Target, a cupin type-2 domain-containing protein from a Poribacteria bacterium: MTFGTVYINPGQANPRHMHPNCEEIIYILSGRCDHQLGDEWHALEAGMMLRIPRGVDHCARNTGWDAVRMIIAYSAPDRETIFYDD

Starting antibody Fv, heavy and light variable domains: VH: QVQLQQSGPGLVKPSQTLSLTCGISGDSVSNTDATWNWLRQSPSRGLEWLGRTLYKSSWQNDYAVSMKSRITINPDTSRNQFSLQLNSVTPEDTAVYYCARRSLGIDVKNEKDPIVWGRGTLVTVSS VL: QSVLTQPPSASGTPGQRVTISCSGSSSNDGDLLVNWYQQVPGKPPKLLIYYGNHRASGVSDRFSGSKSGTSASLAISGLQSEDEADYYCEALDVINNTRVFGGGTKLTVL

Modelled complex:
């Protein structure tokens, strides 16, 4: 199991990626973001959760005015990551 | 550039322990973005993954379910290598043994190979 | 994922498209994700496709991977004589944190 935090400044995004060996849960602590999950986009704000299934590409994009802070959990200690060229 | 140098005896007697070593150049065995794997290949069993060692917060070993009772893989940070020990071998353990480095992080635009193979070592188990 | 099944052989003629299947068990987490390897006699395996559909660096775009449920496929278009080799699929066993190979497919180019 891997547990961590993510911080995304306004106007920034993390790279689009996927994890072939684990699922991920994110919990938004503060701020708002548009979160890709495969072909879908989800608007997330503080108090919301997203489950990211194994092998599904995703990214978080901060289109708001405040920093986005989130808690992340991965189901494995040895997370593999595939980064896409965007 | 990462290269793997395999060494060890090519002949082992039944019931003895098979021991192989894989030396690493161009990377560290403690690199948290890499896993260090042993595989083998024989005509009767095809290609088999045997196990790996990797470093996250602490050392982690994972072994094939069929091999867990006989296998040990050890990192050696001072020599920058990792080893395979397989106990109580039989002629069915005759195979070409490979060591391999697997990347945990892969950039699809990156020219690096996600897997780097050693050249292989034929080990024959015979009396 | 404890067993991966491949056909023992496949064949095609130069210029044609051939596919090689890899079948496993279903997962609630989505499709079967496999790596595909090519092996020419006397050499270690070479990675072609990783995790379903990602082509490894330097691999021709004639090779492609696809996945659906418990199955994955390697497709080779514009078949050439140098494509004659053994092909293996490999999947992660997430429960045991281990890896499993299929039995291999010998591809013959007629």
């Amino acid at each position: 199991m891997t547990f961590g935090t993510v911080y995304i400044n306004p106007g920034q995004a993390n790279p689009r990626h996927m994890h072939p060996n684990c699922e991920e849960i994110i919990y938004i602590l503060s701020g708002r973001c548009d979160h890709q999950l495969g072909d879908e986009w989800h608007a997330l704000e503080a108090g919301m959760m997203l489950r990211i299934p194994r092998g599904v590409d995703h990214c978080a994009r901060n289109t708001g005015w405040d920093a986005v802070r989130m808690i992340i959990a991965y189901s494995a200690p040895d997370r593999e990551t595939i980064f896409y060229d965007d | 550039q990462v290269q793997l140098q395999q060494s060890g005896p090519g002949l082992v007697k039944p019931s003895q322990t098979l021991s192989l070593t894989c030396g690493i150049s161009g990377d560290s065995v403690s690199n948290t973005d890499a896993t260090w794997n042993w595989l083998r290949q024989s005509p009767s069993r095809g290609l088999e993954w045997l196990g790996r060692t990797l470093y996250k917060s602490s050392w982690q070993n994972d072994y094939a379910v069929s091999m867990k009772s006989r296998i040990t893989i050890n990192p050696d940070t001072s020599r920058n290598q990792f080893s395979l020990q397989l106990n109580s071998v039989t002629p069915e353990d005759t195979a070409v043994y490979y060591c391999a480095r697997r990347s945990l992080g892969i950039d699809v635009k990156n020219e690096k190979d996600p897997i780097v193979w050693g050249r292989g070592t034929l080990v024959t188990v015979s009396s | 994922q404890s067993v991966l099944t491949q056909p023992p052989s496949a064949s095609g003629t130069p210029g044609q498209r051939v596919t090689i299947s890899c079948s496993g068990s279903s997962s609630n987490d989505g499709d079967l994700l496999v790596n595909w390897y090519q092996q020419v006699p006397g050499k270690p395996p070479k990675l072609l496709i990783y995790y379903g559909n990602h082509r490894a660096s330097g691999v021709s775009d004639r090779f492609s991977g696809s996945k659906s449920g418990t199955s994955a496929s390697l497709a080779i278009s514009g078949l050439q004589s140098e494509d004659e080799a053994d092909y293996y699929c490999e999947a992660l066993d997430v429960i045991n944190n281990t890896r499993v190979f299929g039995g291999g497919t010998k591809l013959t180019v007629l």

The site on the target combines strand residues R51 and T81 to F83 with loop residues including P20, N21, R54, D78, E80, Y84 and D85. Heavy CDR-H3 runs alongside target residues 80 to 85, making backbone hydrogen bonds, while the light chain meets target P20, I82 and the two arginines. Numbering is sequential along each chain. All structures and binding changes here come from a prediction model and its scoring of each interface, not from measurement.

The first mutant, light Y51N, is predicted to destabilize the complex severely. In the starting design, this CDR-L2 tyrosine lies against target P20 and I82 and hydrogen bonds to target E80. With asparagine, the model finds no reliable way to dock the antibody. A short amide probably cannot replace a ring that covers nonpolar surface while carrying a hydroxyl out to an acid.

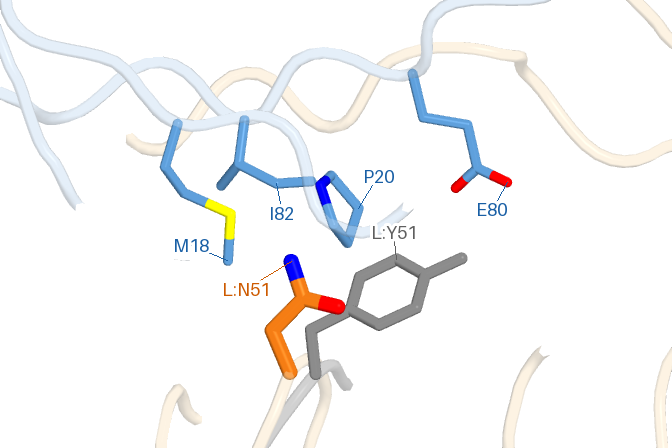
Light Y51N overlaid on the earlier pose near target M18, P20, E80 and I82, with the old side chain gray, the new one orange and target residues blue. Dashes in these pictures mark polar contacts in a single prediction; only those that persist from model to model count as bonds in the text.

With light H54F, computed binding goes up. This CDR-L2 histidine touches target I82 and Y84 and hydrogen bonds to the latter. Phenylalanine gives up the hydrogen bond but keeps both packing partners, suggesting that a nonpolar ring suits this patch better than a polar one. The mutant becomes the current lead.

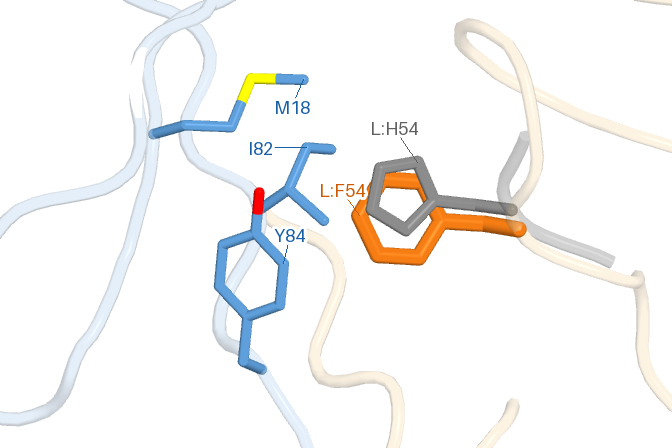
Light H54F beside target M18, I82 and Y84.

Heavy I106A leaves predicted affinity about the same. The CDR-H3 isoleucine rests on target I82 and forms backbone hydrogen bonds with target T81 and F83, whereas alanine only grazes those last two. New packing of light Y51 on target E80 and light V94 on target N21 may compensate. The current lead keeps isoleucine.

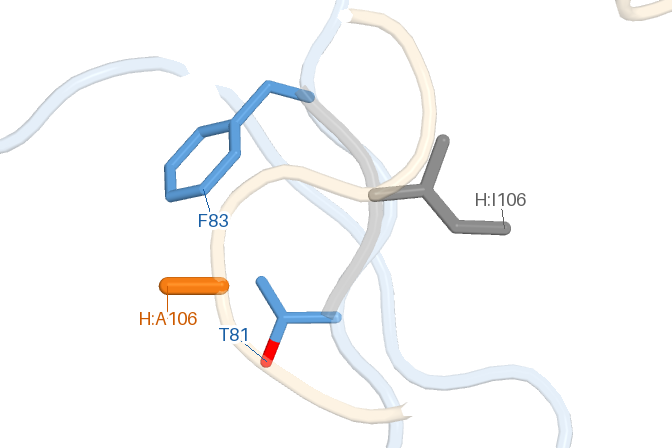
Heavy I106A near target T81 and F83, with the old binder overlaid on the new pose.

Heavy K56M is likewise neutral by the score. The CDR-H2 lysine just brushes target P77, and methionine brushes P77 and D78. Neither engages the target firmly, and the mutation is not kept.

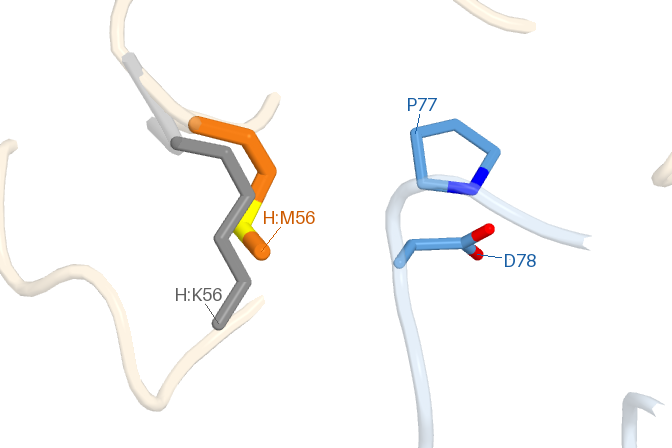
Heavy K56M near target P77 and D78.

Heavy L104D is expected to reduce affinity sharply. This CDR-H3 leucine lies against target E80, and its backbone bonds to that of target T81. The aspartate mutant has no dependable docked structure. A likely cause is that it removes nonpolar packing and brings a negative charge toward target E80 and D78. Leucine stays.

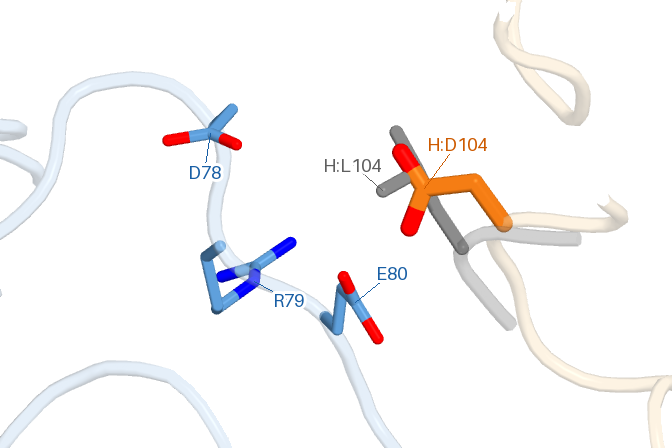
Heavy L104D with target D78, R79 and E80.

The double mutant heavy V108L/light Y51Q is inferior by the score. In the current lead, heavy V108 makes a backbone hydrogen bond with target F83 and packs against target Y84 and D85, while light Y51 bridges target P20, E80 and I82. The mutant docks differently: the leucine skims target W41, and the glutamine contacts target R61 and T63. Both original sets of contacts disappear, but the blame cannot be divided between the mutations. Neither is kept.

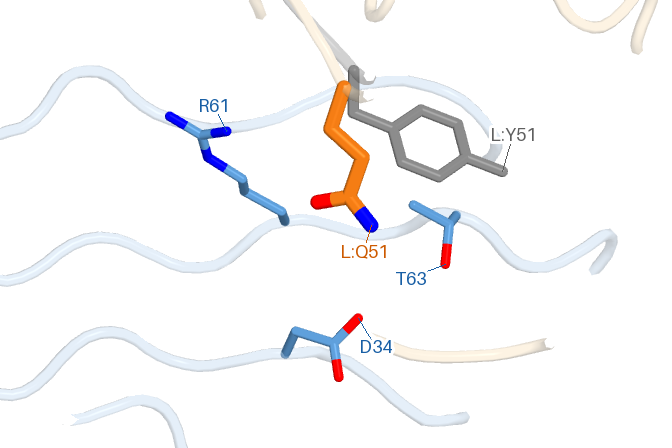
Light Y51Q near target D34, R61 and T63, with the old binder overlaid on the new pose.

Light N28D is predicted to stabilize the complex. The CDR-L1 asparagine hardly reaches target R54, but aspartate, nearly identical in shape, forms a salt bridge with it. The backbones of light G30 and D31 also gain hydrogen bonds to that arginine, so the added charge seems to help seat it against the loop. This mutant, carrying light H54F/N28D, is now the current lead.

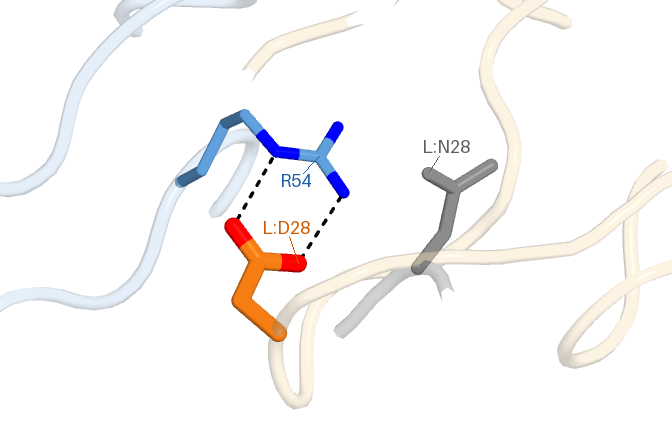
Light N28D and target R54, with the old binder overlaid on the new pose.

Computed binding goes down with light Y51T. Threonine still packs on target P20 and I82 and adds target M18, but the hydrogen bond to target E80 is gone. Its hydroxyl presumably sits too close to the backbone to reach the acid, and a longer list of neighbors need not mean a better fit. Tyrosine remains.

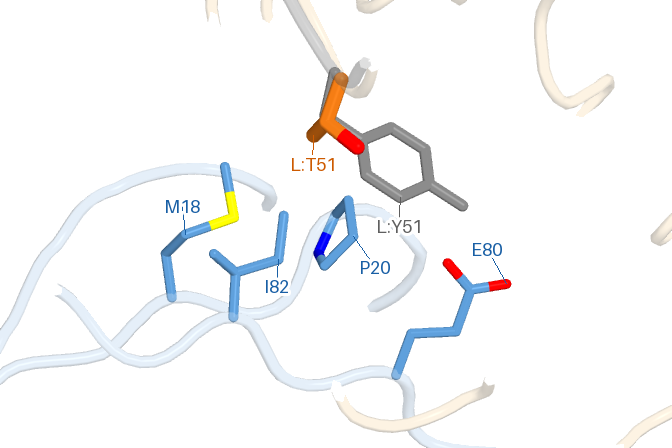
Light Y51T among target M18, P20, E80 and I82.

Heavy S58Q/light D28N is expected to reduce affinity. Heavy position 58, in CDR-H2, makes no lasting target contact as either residue. Restoring the light asparagine breaks the salt bridge to target R54, and the hydrogen bonds from light G30 and D31 go with it. Since N28D alone raises computed binding, its reversal is the likely cause. The current lead is unchanged.

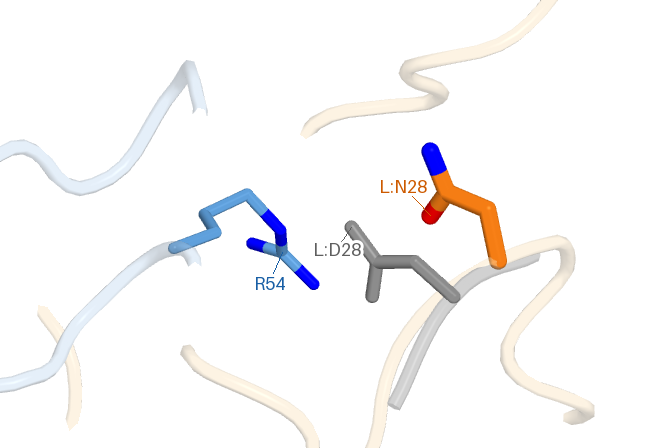
Light D28N beside target R54.

Heavy G105I/D107F is superior by the score. Before mutation, these CDR-H3 residues make only glancing contact, glycine with target T81 and aspartate with target F83. Now both pack on target F83, and the new phenylalanine also meets target D85. Heavy V108 and K109 gain hydrogen bonds to D85 as well. Covering an aromatic ring with nonpolar groups is a plausible benefit, as is removing an acid near D85, though neither mutation is tested alone. Both join the current lead.

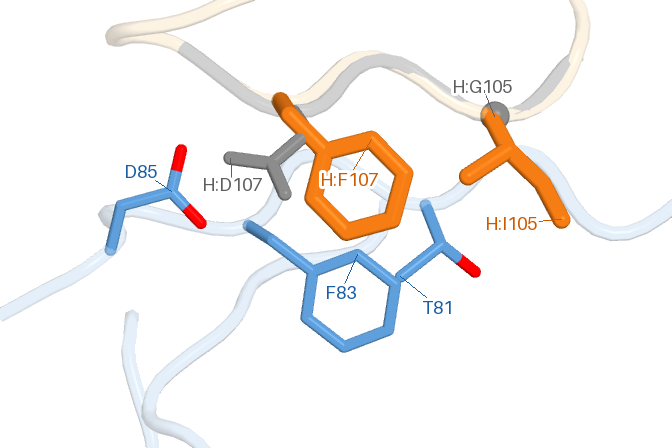
Heavy G105I/D107F with target T81, F83 and D85.

Light Y51R is predicted to destabilize the complex. Arginine preserves packing on target P20 and I82 and replaces the hydrogen bond to target E80 with a salt bridge, so the contacts alone do not explain the loss. Perhaps a flexible, charged chain fits this partly nonpolar spot less well than a rigid ring, which would agree with the asparagine and threonine results. The mutation is dropped.

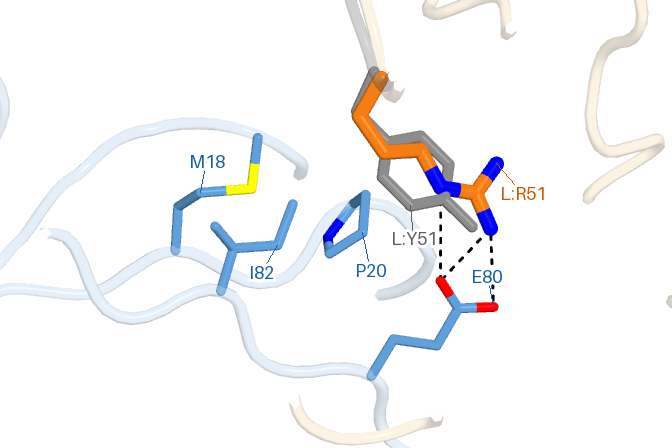
Light Y51R among target M18, P20, E80 and I82.

Computed binding holds roughly level with heavy D33A. This CDR-H1 position has no persistent contact with the target before or after, so its charge appears to matter little. The current lead stands.

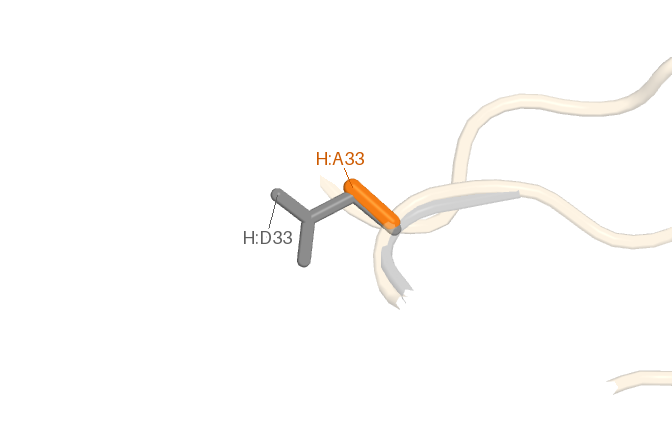
Heavy D33A, with no target residue close enough to draw.

Light L92H is expected to have little effect on affinity. Leucine and histidine both lie against target N21 from CDR-L3, suggesting that this polar neighbor accepts either. Light Y50 loses its packing on target I82 at no evident net cost. The mutation is not carried forward.

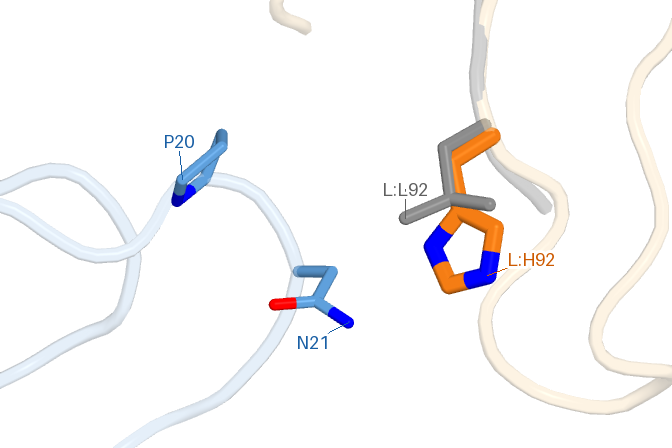
Light L92H near target P20 and N21.

Light R99P is inferior by the score. The CDR-L3 arginine forms a salt bridge with target E80, while proline makes no stable target contact. Heavy F107 and V108 also lose contacts with target D85. New packing of heavy R52 on target D78, and the easing of a like-charge approach between that acid and heavy D62, apparently do not make up for this. Losing the charge probably matters, although proline may also distort the loop. Arginine is retained.

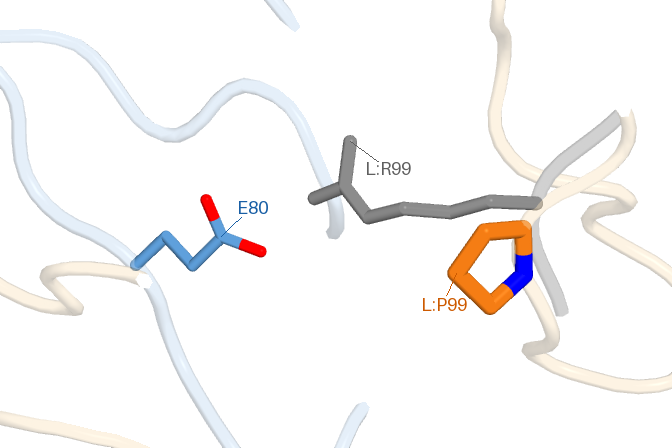
Light R99P and target E80.

Heavy E111P is predicted to leave the complex about as stable as before. Neither residue at this CDR-H3 position holds a contact with the target, and the only listed loss is a hydrogen bond from heavy K109 to the backbone of target D85. The mutation is not adopted.

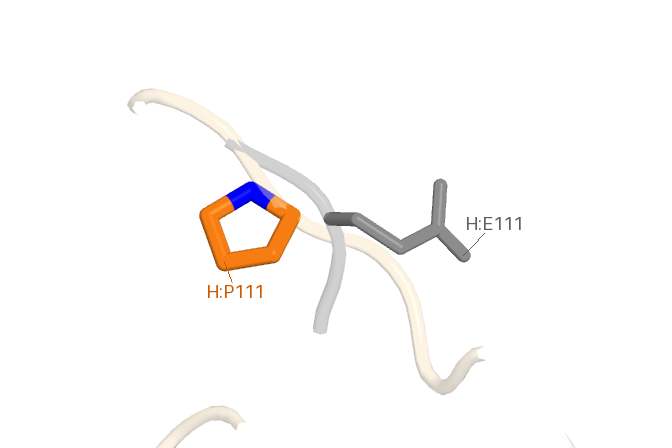
Heavy E111P, with no target residue near enough to show.

The best design overall carries light N28D/H54F and heavy G105I/D107F. Its interface is modelled with confidence, and it is far superior to the starting design by the score.

Final sequence: VH: QVQLQQSGPGLVKPSQTLSLTCGISGDSVSNTDATWNWLRQSPSRGLEWLGRTLYKSSWQNDYAVSMKSRITINPDTSRNQFSLQLNSVTPEDTAVYYCARRSLIIFVKNEKDPIVWGRGTLVTVSS VL: QSVLTQPPSASGTPGQRVTISCSGSSSDDGDLLVNWYQQVPGKPPKLLIYYGNFRASGVSDRFSGSKSGTSASLAISGLQSEDEADYYCEALDVINNTRVFGGGTKLTVL

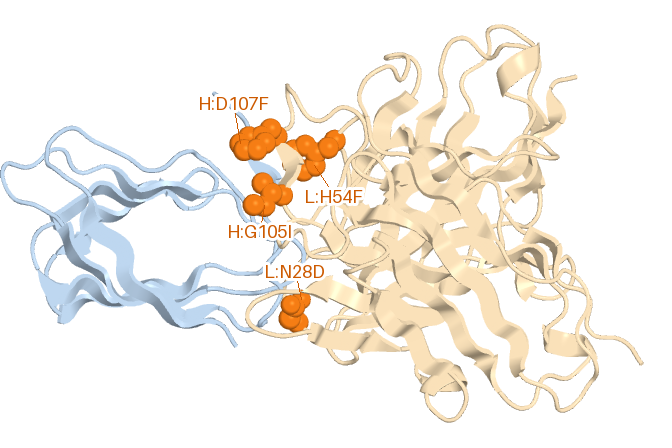
The final complex, with the target pale blue, the binder pale orange and side chains that differ from the start as orange spheres.

For this target, the predictions favor a CDR-H3 that pairs backbone to backbone with target T81 and F83, with leucine at heavy 104 and bulky nonpolar residues at heavy 105 and 107 together covering target F83. On the light chain, they favor tyrosine at 51 to span target P20, I82 and E80, and phenylalanine at 54 against target I82 and Y84. Complementary charges complete the interface: aspartate at light 28 for target R54, and arginine at light 99 for target E80. Heavy 33, 56, 106 and 111 and light 92 tolerate the substitutions tried. The predictions argue against an acid at heavy 104, proline at light 99, removing the charge at light 28, and exchanging the ring at light 51 for a small polar or charged side chain.